Side chains at a nanobody interface with a Methanosarcina protein

The target, a mobile element protein from Methanosarcina, has a distinctive residue at the very end of the chain shown: a leucine, around which the modelled nanobody gathers several side chains. Next to this tail lies a helical surface of mixed charged and hydrophobic character.

Target sequence: MQSETDEILCPNPECEYYHKAEGKAIVKSGKYKTGHQRYYCKHCGKYFMETIGTAIYRKHLSNDKIRMIYRLFLEKNGIRSIERITGHHRDTISNLLKETEKNEKTEDYLINKIGLTAKECDKLWKLLEMKRGKSPKSPKL

Starting nanobody (VHH): QLQLVESGGGLVQAGGSMRLSCAASRNIAYYVVGWHRQAPGKQRELVAKILEDDTDYADSVKGRFTISRDNTKNTVYLQMNSLKVEDTAVYYCAARSPLRDPIYWGQGTQVTVSS

Predicted starting complex, target first:
Amino acid sequence: MQSETDEILCPNPECEYYHKAEGKAIVKSGKYKTGHQRYYCKHCGKYFMETIGTAIYRKHLSNDKIRMIYRLFLEKNGIRSIERITGHHRDTISNLLKETEKNEKTEDYLINKIGLTAKECDKLWKLLEMKRGKSPKSPKL
Amino acid sequence: QLQLVESGGGLVQAGGSMRLSCAASRNIAYYVVGWHRQAPGKQRELVAKILEDDTDYADSVKGRFTISRDNTKNTVYLQMNSLKVEDTAVYYCAARSPLRDPIYWGQGTQVTVSS
Repeated sequence: MQSETDEILCPNPECEYYHKAEGKAIVKSGKYKTGHQRYYCKHCGKYFMETIGTAIYRKHLSNDKIRMIYRLFLEKNGIRSIERITGHHRDTISNLLKETEKNEKTEDYLINKIGLTAKECDKLWKLLEMKRGKSPKSPKL
Repeated sequence: QLQLVESGGGLVQAGGSMRLSCAASRNIAYYVVGWHRQAPGKQRELVAKILEDDTDYADSVKGRFTISRDNTKNTVYLQMNSLKVEDTAVYYCAARSPLRDPIYWGQGTQVTVSS
């Protein structure tokens, strides 16, 4: 998908401009320690992280570290092996993988910001479904 | 949300060639895009698909059909060579992101191969 959300939209459901294309009230407001962009909505006065609505929201990992964890997982490494290789605690790795939900915003972030390929994302979704006890049938396409 | 429009179908003699086009309403660079066909009285079958540089073909068309894409035009092509009467079918363009749902379908284009 071409970038369908070049504009940043307010994610606060109580904001008058919630998910509306009138997002000119959204401004950049510094960065988090992980390097992720922080935004501010002038309408509702709330701050939010660029990762909001994605599976990597508030995991306290930089994009480089997230990419490494996913790529090791795609190579069929177990959580303890990934812990040994990366030095991240296995609970951090486990929570990232368990909370990786199939949604469009997460996929867009993984491809455009984390830098996974579309092929890697396709394999990731298949592998996560298998690990969760689902039978990932080949889609008709 | 995503619209796919096939073109290029028509009548061709056996042994001939034809190119089908599938134009997308928005960027599909990271989508899986493919062609299915349905002959009269038969089930719809996958003919070819492409994801990035990876292509896959049904055995019945290998060596004769080539799928390709032009991401600058949001368009996927099916080059069909050495056409046979059994290639006669309605050809459908389909696309999905790696999420696998939903699958978007075009309305189809008729290809008729006469002997």

Residues are numbered sequentially along each chain, with no antibody numbering scheme. All structures and binding effects here are computed rather than measured.

At the start, the binder's Val32, His36, Lys49, Ala94, Arg96 and Ile103 surround the target's Leu141. CDR1 touches target Ile111, CDR2 meets target Ala118 and Lys119, and CDR3 reaches target Glu107, Asp122 and Trp125. Each step makes substitutions in the current lead, the best design so far, and is compared with it.

Step 1. With Leu51→Tyr/Arg100→Ile, predicted binding is greatly reduced. In the current lead, Leu51 rests against target Ala118 and Lys119, while Arg100 forms a salt bridge with target Asp122. The variant has no reliable bound structure, so its contacts are unknown. Crowding by tyrosine and loss of the charge pair are both plausible causes.

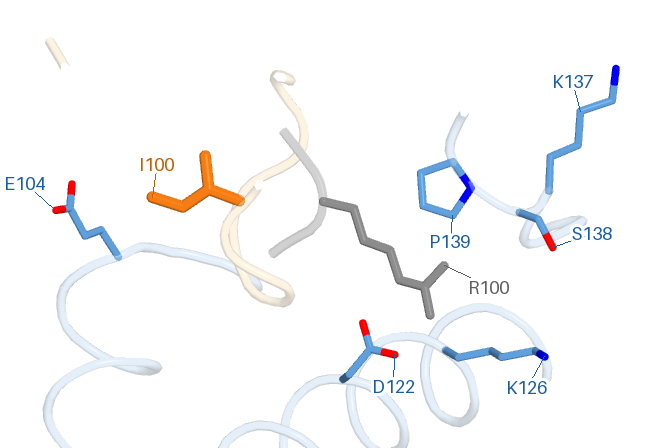
Arg100→Ile, overlaid on the lead's pose near target Asp122 and Pro139, with the old side chain gray, the new one orange and target residues blue. The close-ups each come from a single predicted structure, whose polar contacts are dashed; the description keeps to bonds found in a majority of the models.

Step 2. Tyr31→Phe/Pro98→Trp is predicted to impair binding severely. Binder Tyr31 has no stable target contact, but Pro98 nestles among target Glu107, Ala118, Cys121 and Asp122. The variant cannot be placed with confidence. Tryptophan may be too large for that space, and it also removes proline's restraint on the loop.

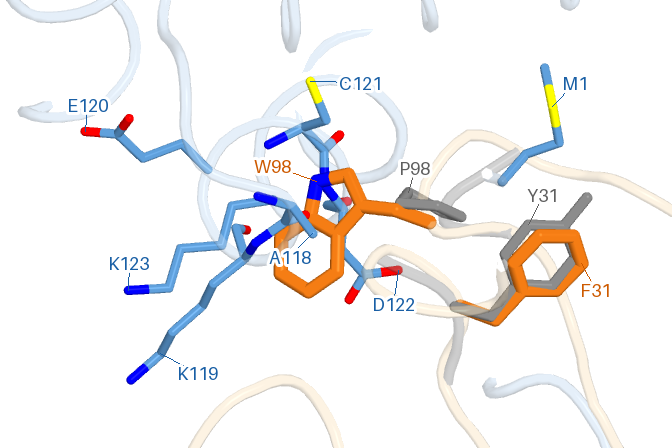
Pro98→Trp and Tyr31→Phe on the lead's pose, with target Ala118, Cys121 and Asp122.

Step 3. For Val32→Leu/Ser97→Arg/Leu99→Gln, predicted affinity is far lower. Binder Val32 touches target Leu141, Ser97 hydrogen-bonds to target Glu107, and Leu99 lies against a patch including target Glu104 and Trp125. No dependable pose shows the new contacts. Polar glutamine may suit that patch poorly, but this variant cannot separate the three substitutions.

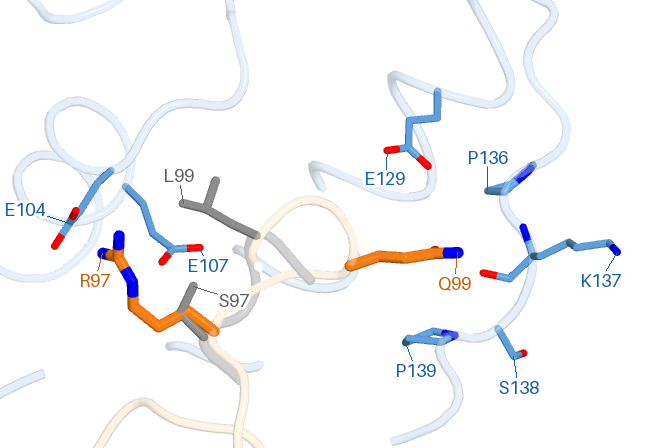
Leu99→Gln and Ser97→Arg on the lead's pose, with target Glu104 and Glu107.

Step 4. Arg26→Lys/Val32→Met/Arg100→Glu is expected to reduce affinity sharply. Binder Arg26 has no steady partner in the current lead, Val32 meets target Leu141, and Arg100 pairs with target Asp122. The new geometry is uncertain, but glutamate could turn that attraction into repulsion. As in step 1, the positive charge at position 100 is lost alongside other changes.

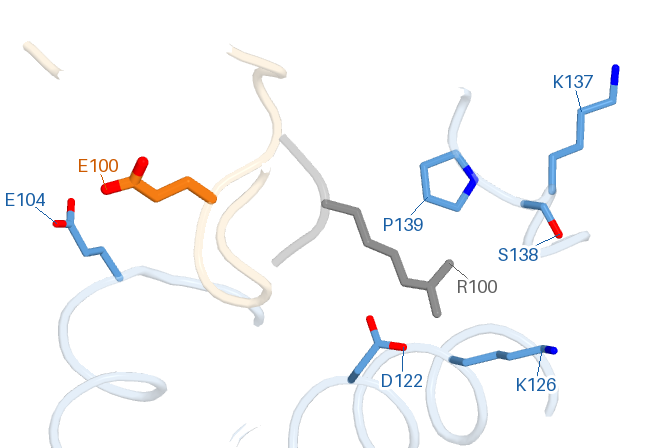
Arg100→Glu on the lead's pose, with target Asp122, Lys126 and Pro139.

Step 5. Tyr30→Phe/Glu52→Tyr leaves predicted binding much reduced. Binder Tyr30 leans on target Ile111, and Glu52 hydrogen-bonds to the backbone of target Ala118. Phenylalanine keeps the ring, so the larger chemical change at position 52 seems the likelier cause, though there is no trustworthy model of the complex to confirm it.

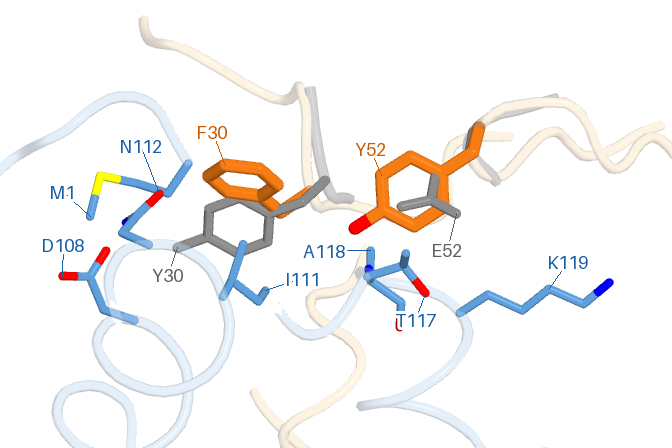
Glu52→Tyr and Tyr30→Phe on the lead's pose, with target Ile111 and Ala118.

Step 6. After Gly34→Arg/Ala95→Val/Arg96→Lys, predicted affinity is much lower. Binder Gly34 and Ala95 only graze target Leu141, whereas Arg96 hydrogen-bonds to its backbone and forms a salt bridge with target Asp122. The variant's placement is unresolved. Added bulk may crowd the tail, and lysine, though still positive, lacks arginine's broad array of hydrogen-bond donors.

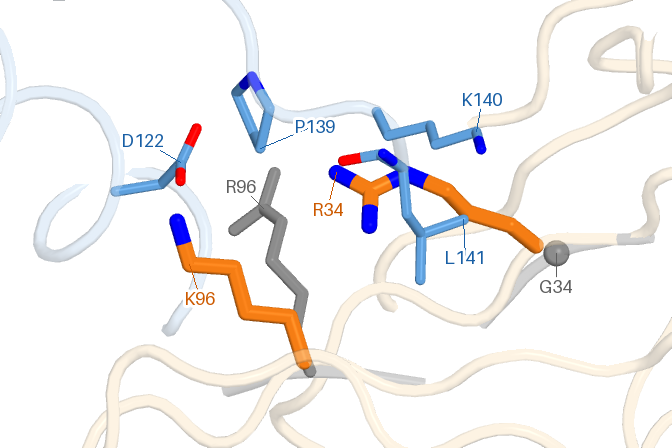
Arg96→Lys and Gly34→Arg on the lead's pose, with target Asp122 and Leu141.

Step 7. Asn27→Arg/Lys49→Ile/Leu99→Tyr is predicted to diminish binding greatly. Binder Asn27 makes no lasting contact, Lys49 borders target Leu141, and Leu99 sits against target Glu107 and Trp125. No clear binding mode emerges. A rigid ring may not fit where leucine does, and branched isoleucine may be a poor replacement for lysine's long, flexible chain.

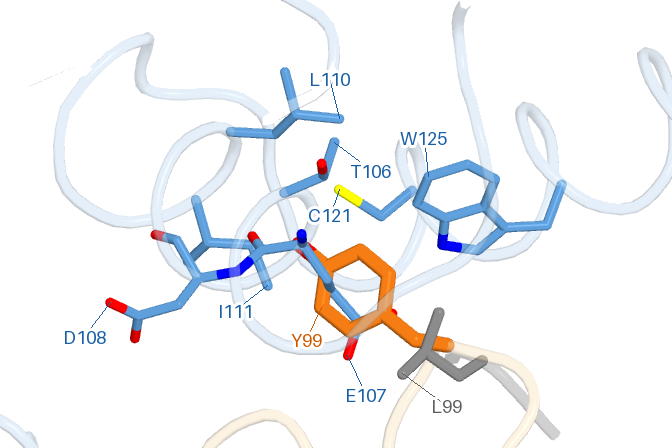
Leu99→Tyr on the lead's pose, with target Glu107, Cys121 and Trp125.

Step 8. With Arg26→Glu/Arg96→His/Ser97→Tyr, predicted binding is sharply reduced. Binder Arg26 is not steadily engaged, but Arg96 links target Asp122 to the tail, and Ser97 bonds to target Glu107. The replacement contacts cannot be read reliably. Histidine, shorter and mostly neutral, probably cannot maintain the link, and the added glutamate may be unwelcome near an acidic surface.

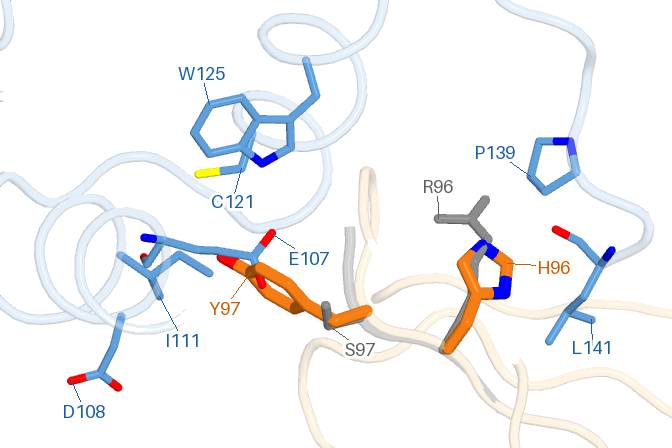
Arg96→His and Ser97→Tyr on the lead's pose, with target Glu107, Pro139 and Leu141.

Step 9. Leu51→Trp/Ala94→Ile gives a far lower predicted affinity. Binder Leu51 contacts target Ala118 and Lys119, and Ala94 contacts target Leu141. Both substitutions enlarge side chains that already touch the target, so overpacking is a reasonable inference, although the variant yields no credible pose.

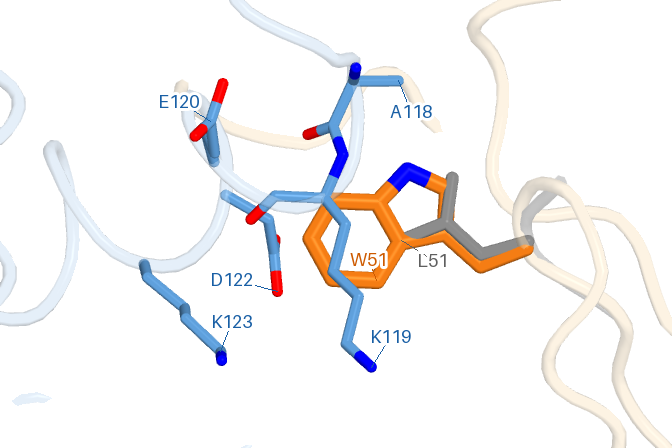
Leu51→Trp on the lead's pose, with target Ala118, Lys119 and Asp122.

Step 10. Ala94→Gly/Ser97→Asn is expected to reduce affinity greatly. Glycine removes the methyl group that meets target Leu141, and asparagine changes the reach of the side chain bonded to target Glu107. The resulting contacts are uncertain. Together with step 9, this hints that position 94 suits alanine's size, though neither step changes it alone.

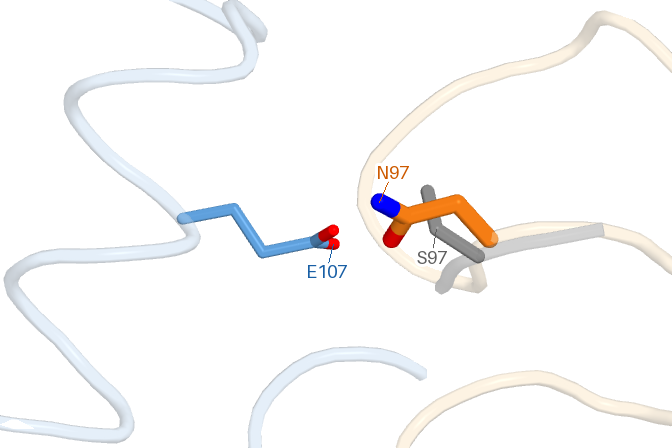
Ser97→Asn on the lead's pose, with target Glu107.

Step 11. For Tyr31→Met/Ala95→Leu/Leu99→His, predicted binding is heavily reduced. Binder Tyr31 has no consistent partner and Ala95 just brushes target Leu141, while Leu99 packs broadly and bonds through its backbone to target Lys102 and Glu107. The new pose is unreliable. A polar ring at position 99 may spoil that packing, or the bulk at position 95 may displace the loop.

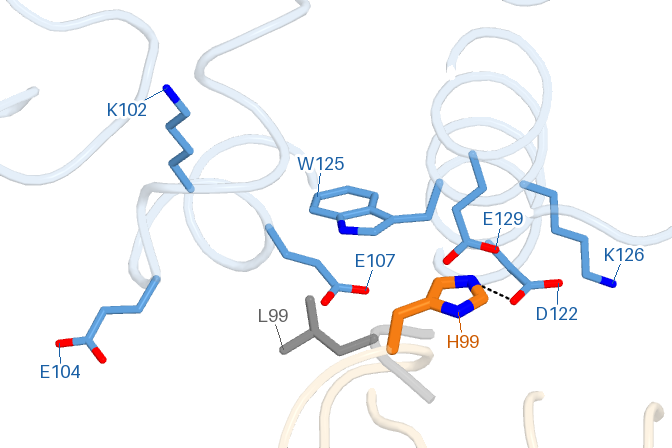
Leu99→His, with target Lys102, Glu107 and Trp125.

Step 12. With Tyr30→Asn/Tyr31→Trp, predicted binding is improved. Binder Asn30 keeps tyrosine's contact with target Ile111 and adds target Ala118, while Trp31, like its predecessor, has no stable target contact. In CDR3, binder Arg100 now touches target Lys126, and binder Asp101 gains a salt bridge with target Lys102. The CDR1 changes may let the neighboring loop settle differently, but neither can be credited alone. Both are carried forward in what is now the current lead.

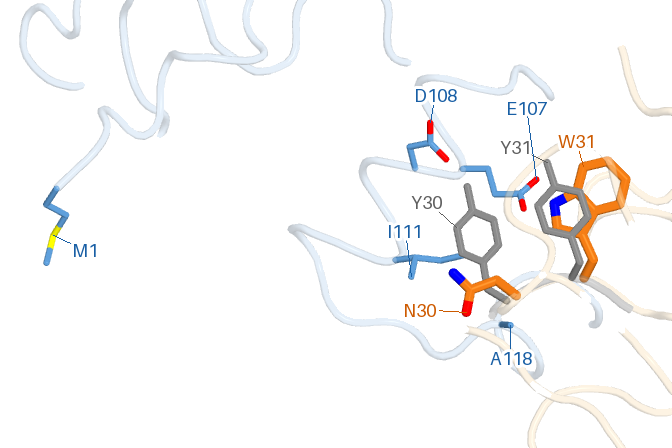
Tyr30→Asn and Tyr31→Trp, with target Ile111 and Ala118.

Step 13. Trp31→Tyr/Val32→Leu is predicted to impair binding severely. Binder Trp31 has no steady hold on the target, Val32 touches target Leu141, and the variant has no dependable pose. These contacts do not explain so large an effect. Tryptophan might support the binder's own loops, or leucine might fit poorly in this setting.

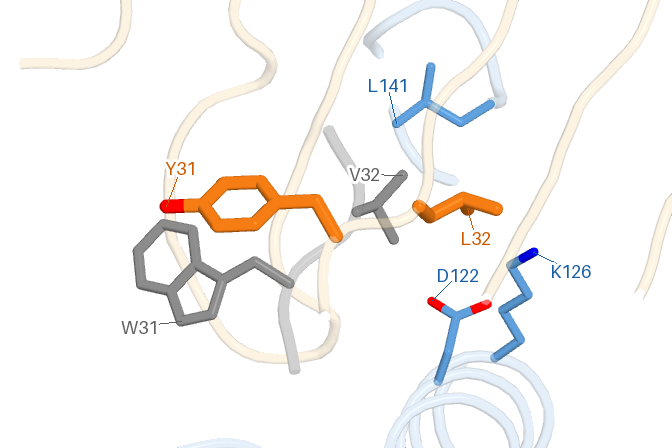
Val32→Leu and Trp31→Tyr, with target Asp122, Lys126 and Leu141.

Step 14. After Lys49→Tyr/Asp54→Trp/Pro98→Lys, predicted affinity is far lower. Binder Lys49 flanks target Leu141, Asp54 forms a salt bridge with target Lys119, and Pro98 fits against target Ala118 and Cys121. Where the new side chains sit is unclear. The substitutions remove a charge pair and add bulk at three contact points, any of which could be costly.

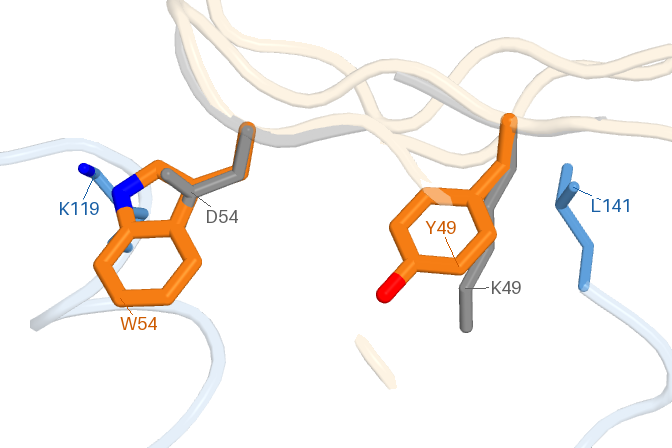
Asp54→Trp and Lys49→Tyr on the lead's pose, with target Lys119 and Leu141.

Step 15. Leu51→Val/Arg96→His/Leu99→Ile is predicted to diminish binding sharply. Binder Leu51 meets target Ala118 and Lys119, Arg96 holds target Asp122 and Leu141, and Leu99 lies against target Trp125. No convincing complex is modelled. Histidine again probably forfeits the salt bridge, while valine and isoleucine branch closer to the backbone than leucine and may pack differently despite being hydrophobic.

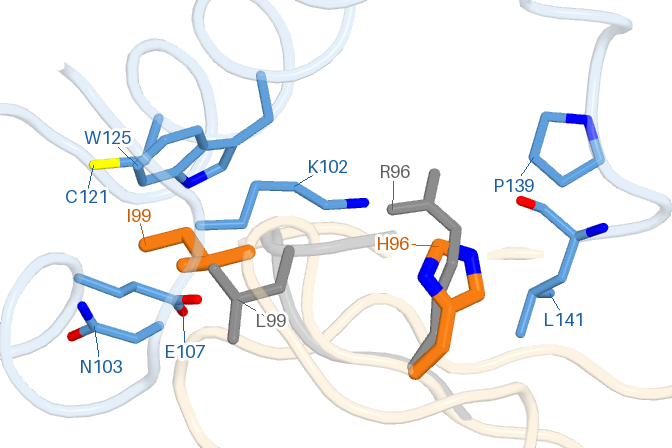
Leu99→Ile and Arg96→His on the lead's pose, with target Glu107, Trp125 and Leu141.

Step 16. Val32→Leu/Ser97→Arg/Pro102→Arg is expected to enhance affinity. In place of serine's hydrogen bond to target Glu107, binder Arg97 forms salt bridges with target Glu104, Glu107 and Asp108, a charge match that plausibly drives the gain. Binder Leu32 stays against target Leu141, and binder position 102 has no steady contact before or after. Nearby, Arg96 trades packing against target Leu141 for Trp125, and Pro98 loses touch with target Glu107. Binder Leu99 gains target Thr100 and Cys121 but loses its backbone bond to target Lys102. All three substitutions join the current lead. Two also appear in step 3, which casts suspicion on Leu99→Gln there, although the backgrounds differ.

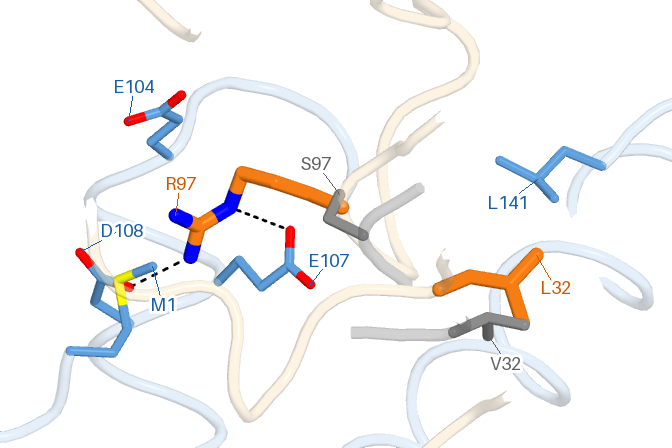
Ser97→Arg and Val32→Leu, with target Glu104, Glu107, Asp108 and Leu141.

Step 17. With Asn27→Met/Asp54→Gln/Arg97→Asn, predicted binding is greatly reduced. Binder Asn27 has no regular partner, but Asp54 pairs with target Lys119, and Arg97 with the target's acidic cluster. The variant cannot be positioned reliably. Neutral amides can hydrogen-bond but cannot form salt bridges, so lost electrostatic attraction at either patch is a likely explanation.

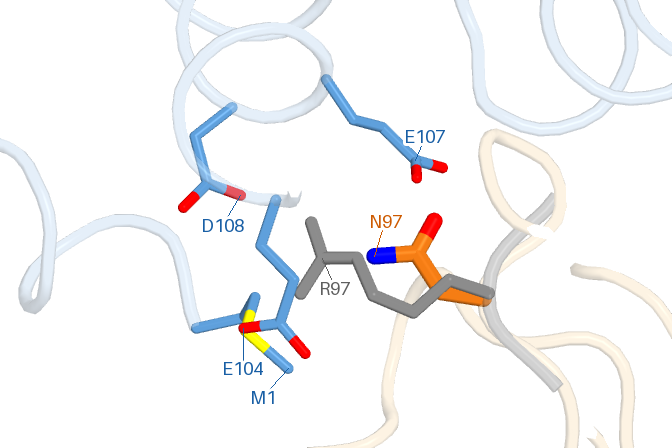
Arg97→Asn on the lead's pose, with target Glu104, Glu107 and Asp108.

Step 18. For Arg96→Tyr/Leu99→Thr, predicted affinity is much lower. Binder Arg96 engages target Asp122, Trp125 and the Leu141 backbone, while Leu99 sits among target Thr100, Glu107, Cys121, Leu124 and Trp125. The new contacts are undetermined, but tyrosine lacks the charge, and small, polar threonine probably underfills the largely hydrophobic patch.

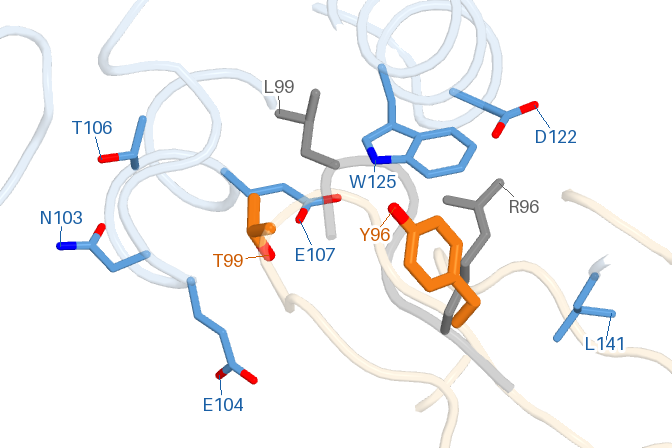
Leu99→Thr and Arg96→Tyr on the lead's pose, with target Asp122, Trp125 and Leu141.

The best design overall comes from step 16 and carries Tyr30→Asn/Tyr31→Trp/Val32→Leu/Ser97→Arg/Pro102→Arg. Its predicted binding is greatly improved over the start, and its interface is modelled with moderate confidence.

Final nanobody: QLQLVESGGGLVQAGGSMRLSCAASRNIANWLVGWHRQAPGKQRELVAKILEDDTDYADSVKGRFTISRDNTKNTVYLQMNSLKVEDTAVYYCAARRPLRDRIYWGQGTQVTVSS

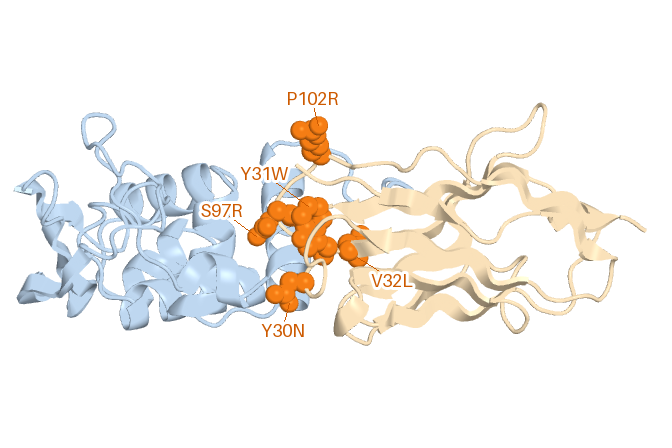
The whole final complex, with the target pale blue, the binder pale orange and the side chains that differ from the start as orange spheres.

What does this target want from a binder? Every step combines substitutions, so preferences at single positions remain inferences. The predictions favor a CDR3 with two arginines: Arg96 to join target Asp122 to the Leu141 backbone, and Arg97 to face target Glu104, Glu107 and Asp108. Beside them they favor compact Pro98 against target Ala118 and Cys121, and Leu99 against target Leu124 and Trp125. Binder Arg100 is retained, though its partners shift, and it finally bonds to the backbone of target Glu101 and Lys102.

In CDR2, the favored pattern is a medium-sized hydrophobic Leu51 with acidic Glu52, Asp53 and Asp54 around target Ala118 and Lys119. In CDR1, it is Asn30 together with Trp31, an aliphatic residue at position 32 against target Leu141, and Arg26, which in the final model pairs with target Glu104. The predictions argue against removing the charges at binder positions 54, 96, 97 and 100, adding bulk at 51, 94, 95 or 98, and replacing Leu99 with a polar, aromatic or differently branched side chain.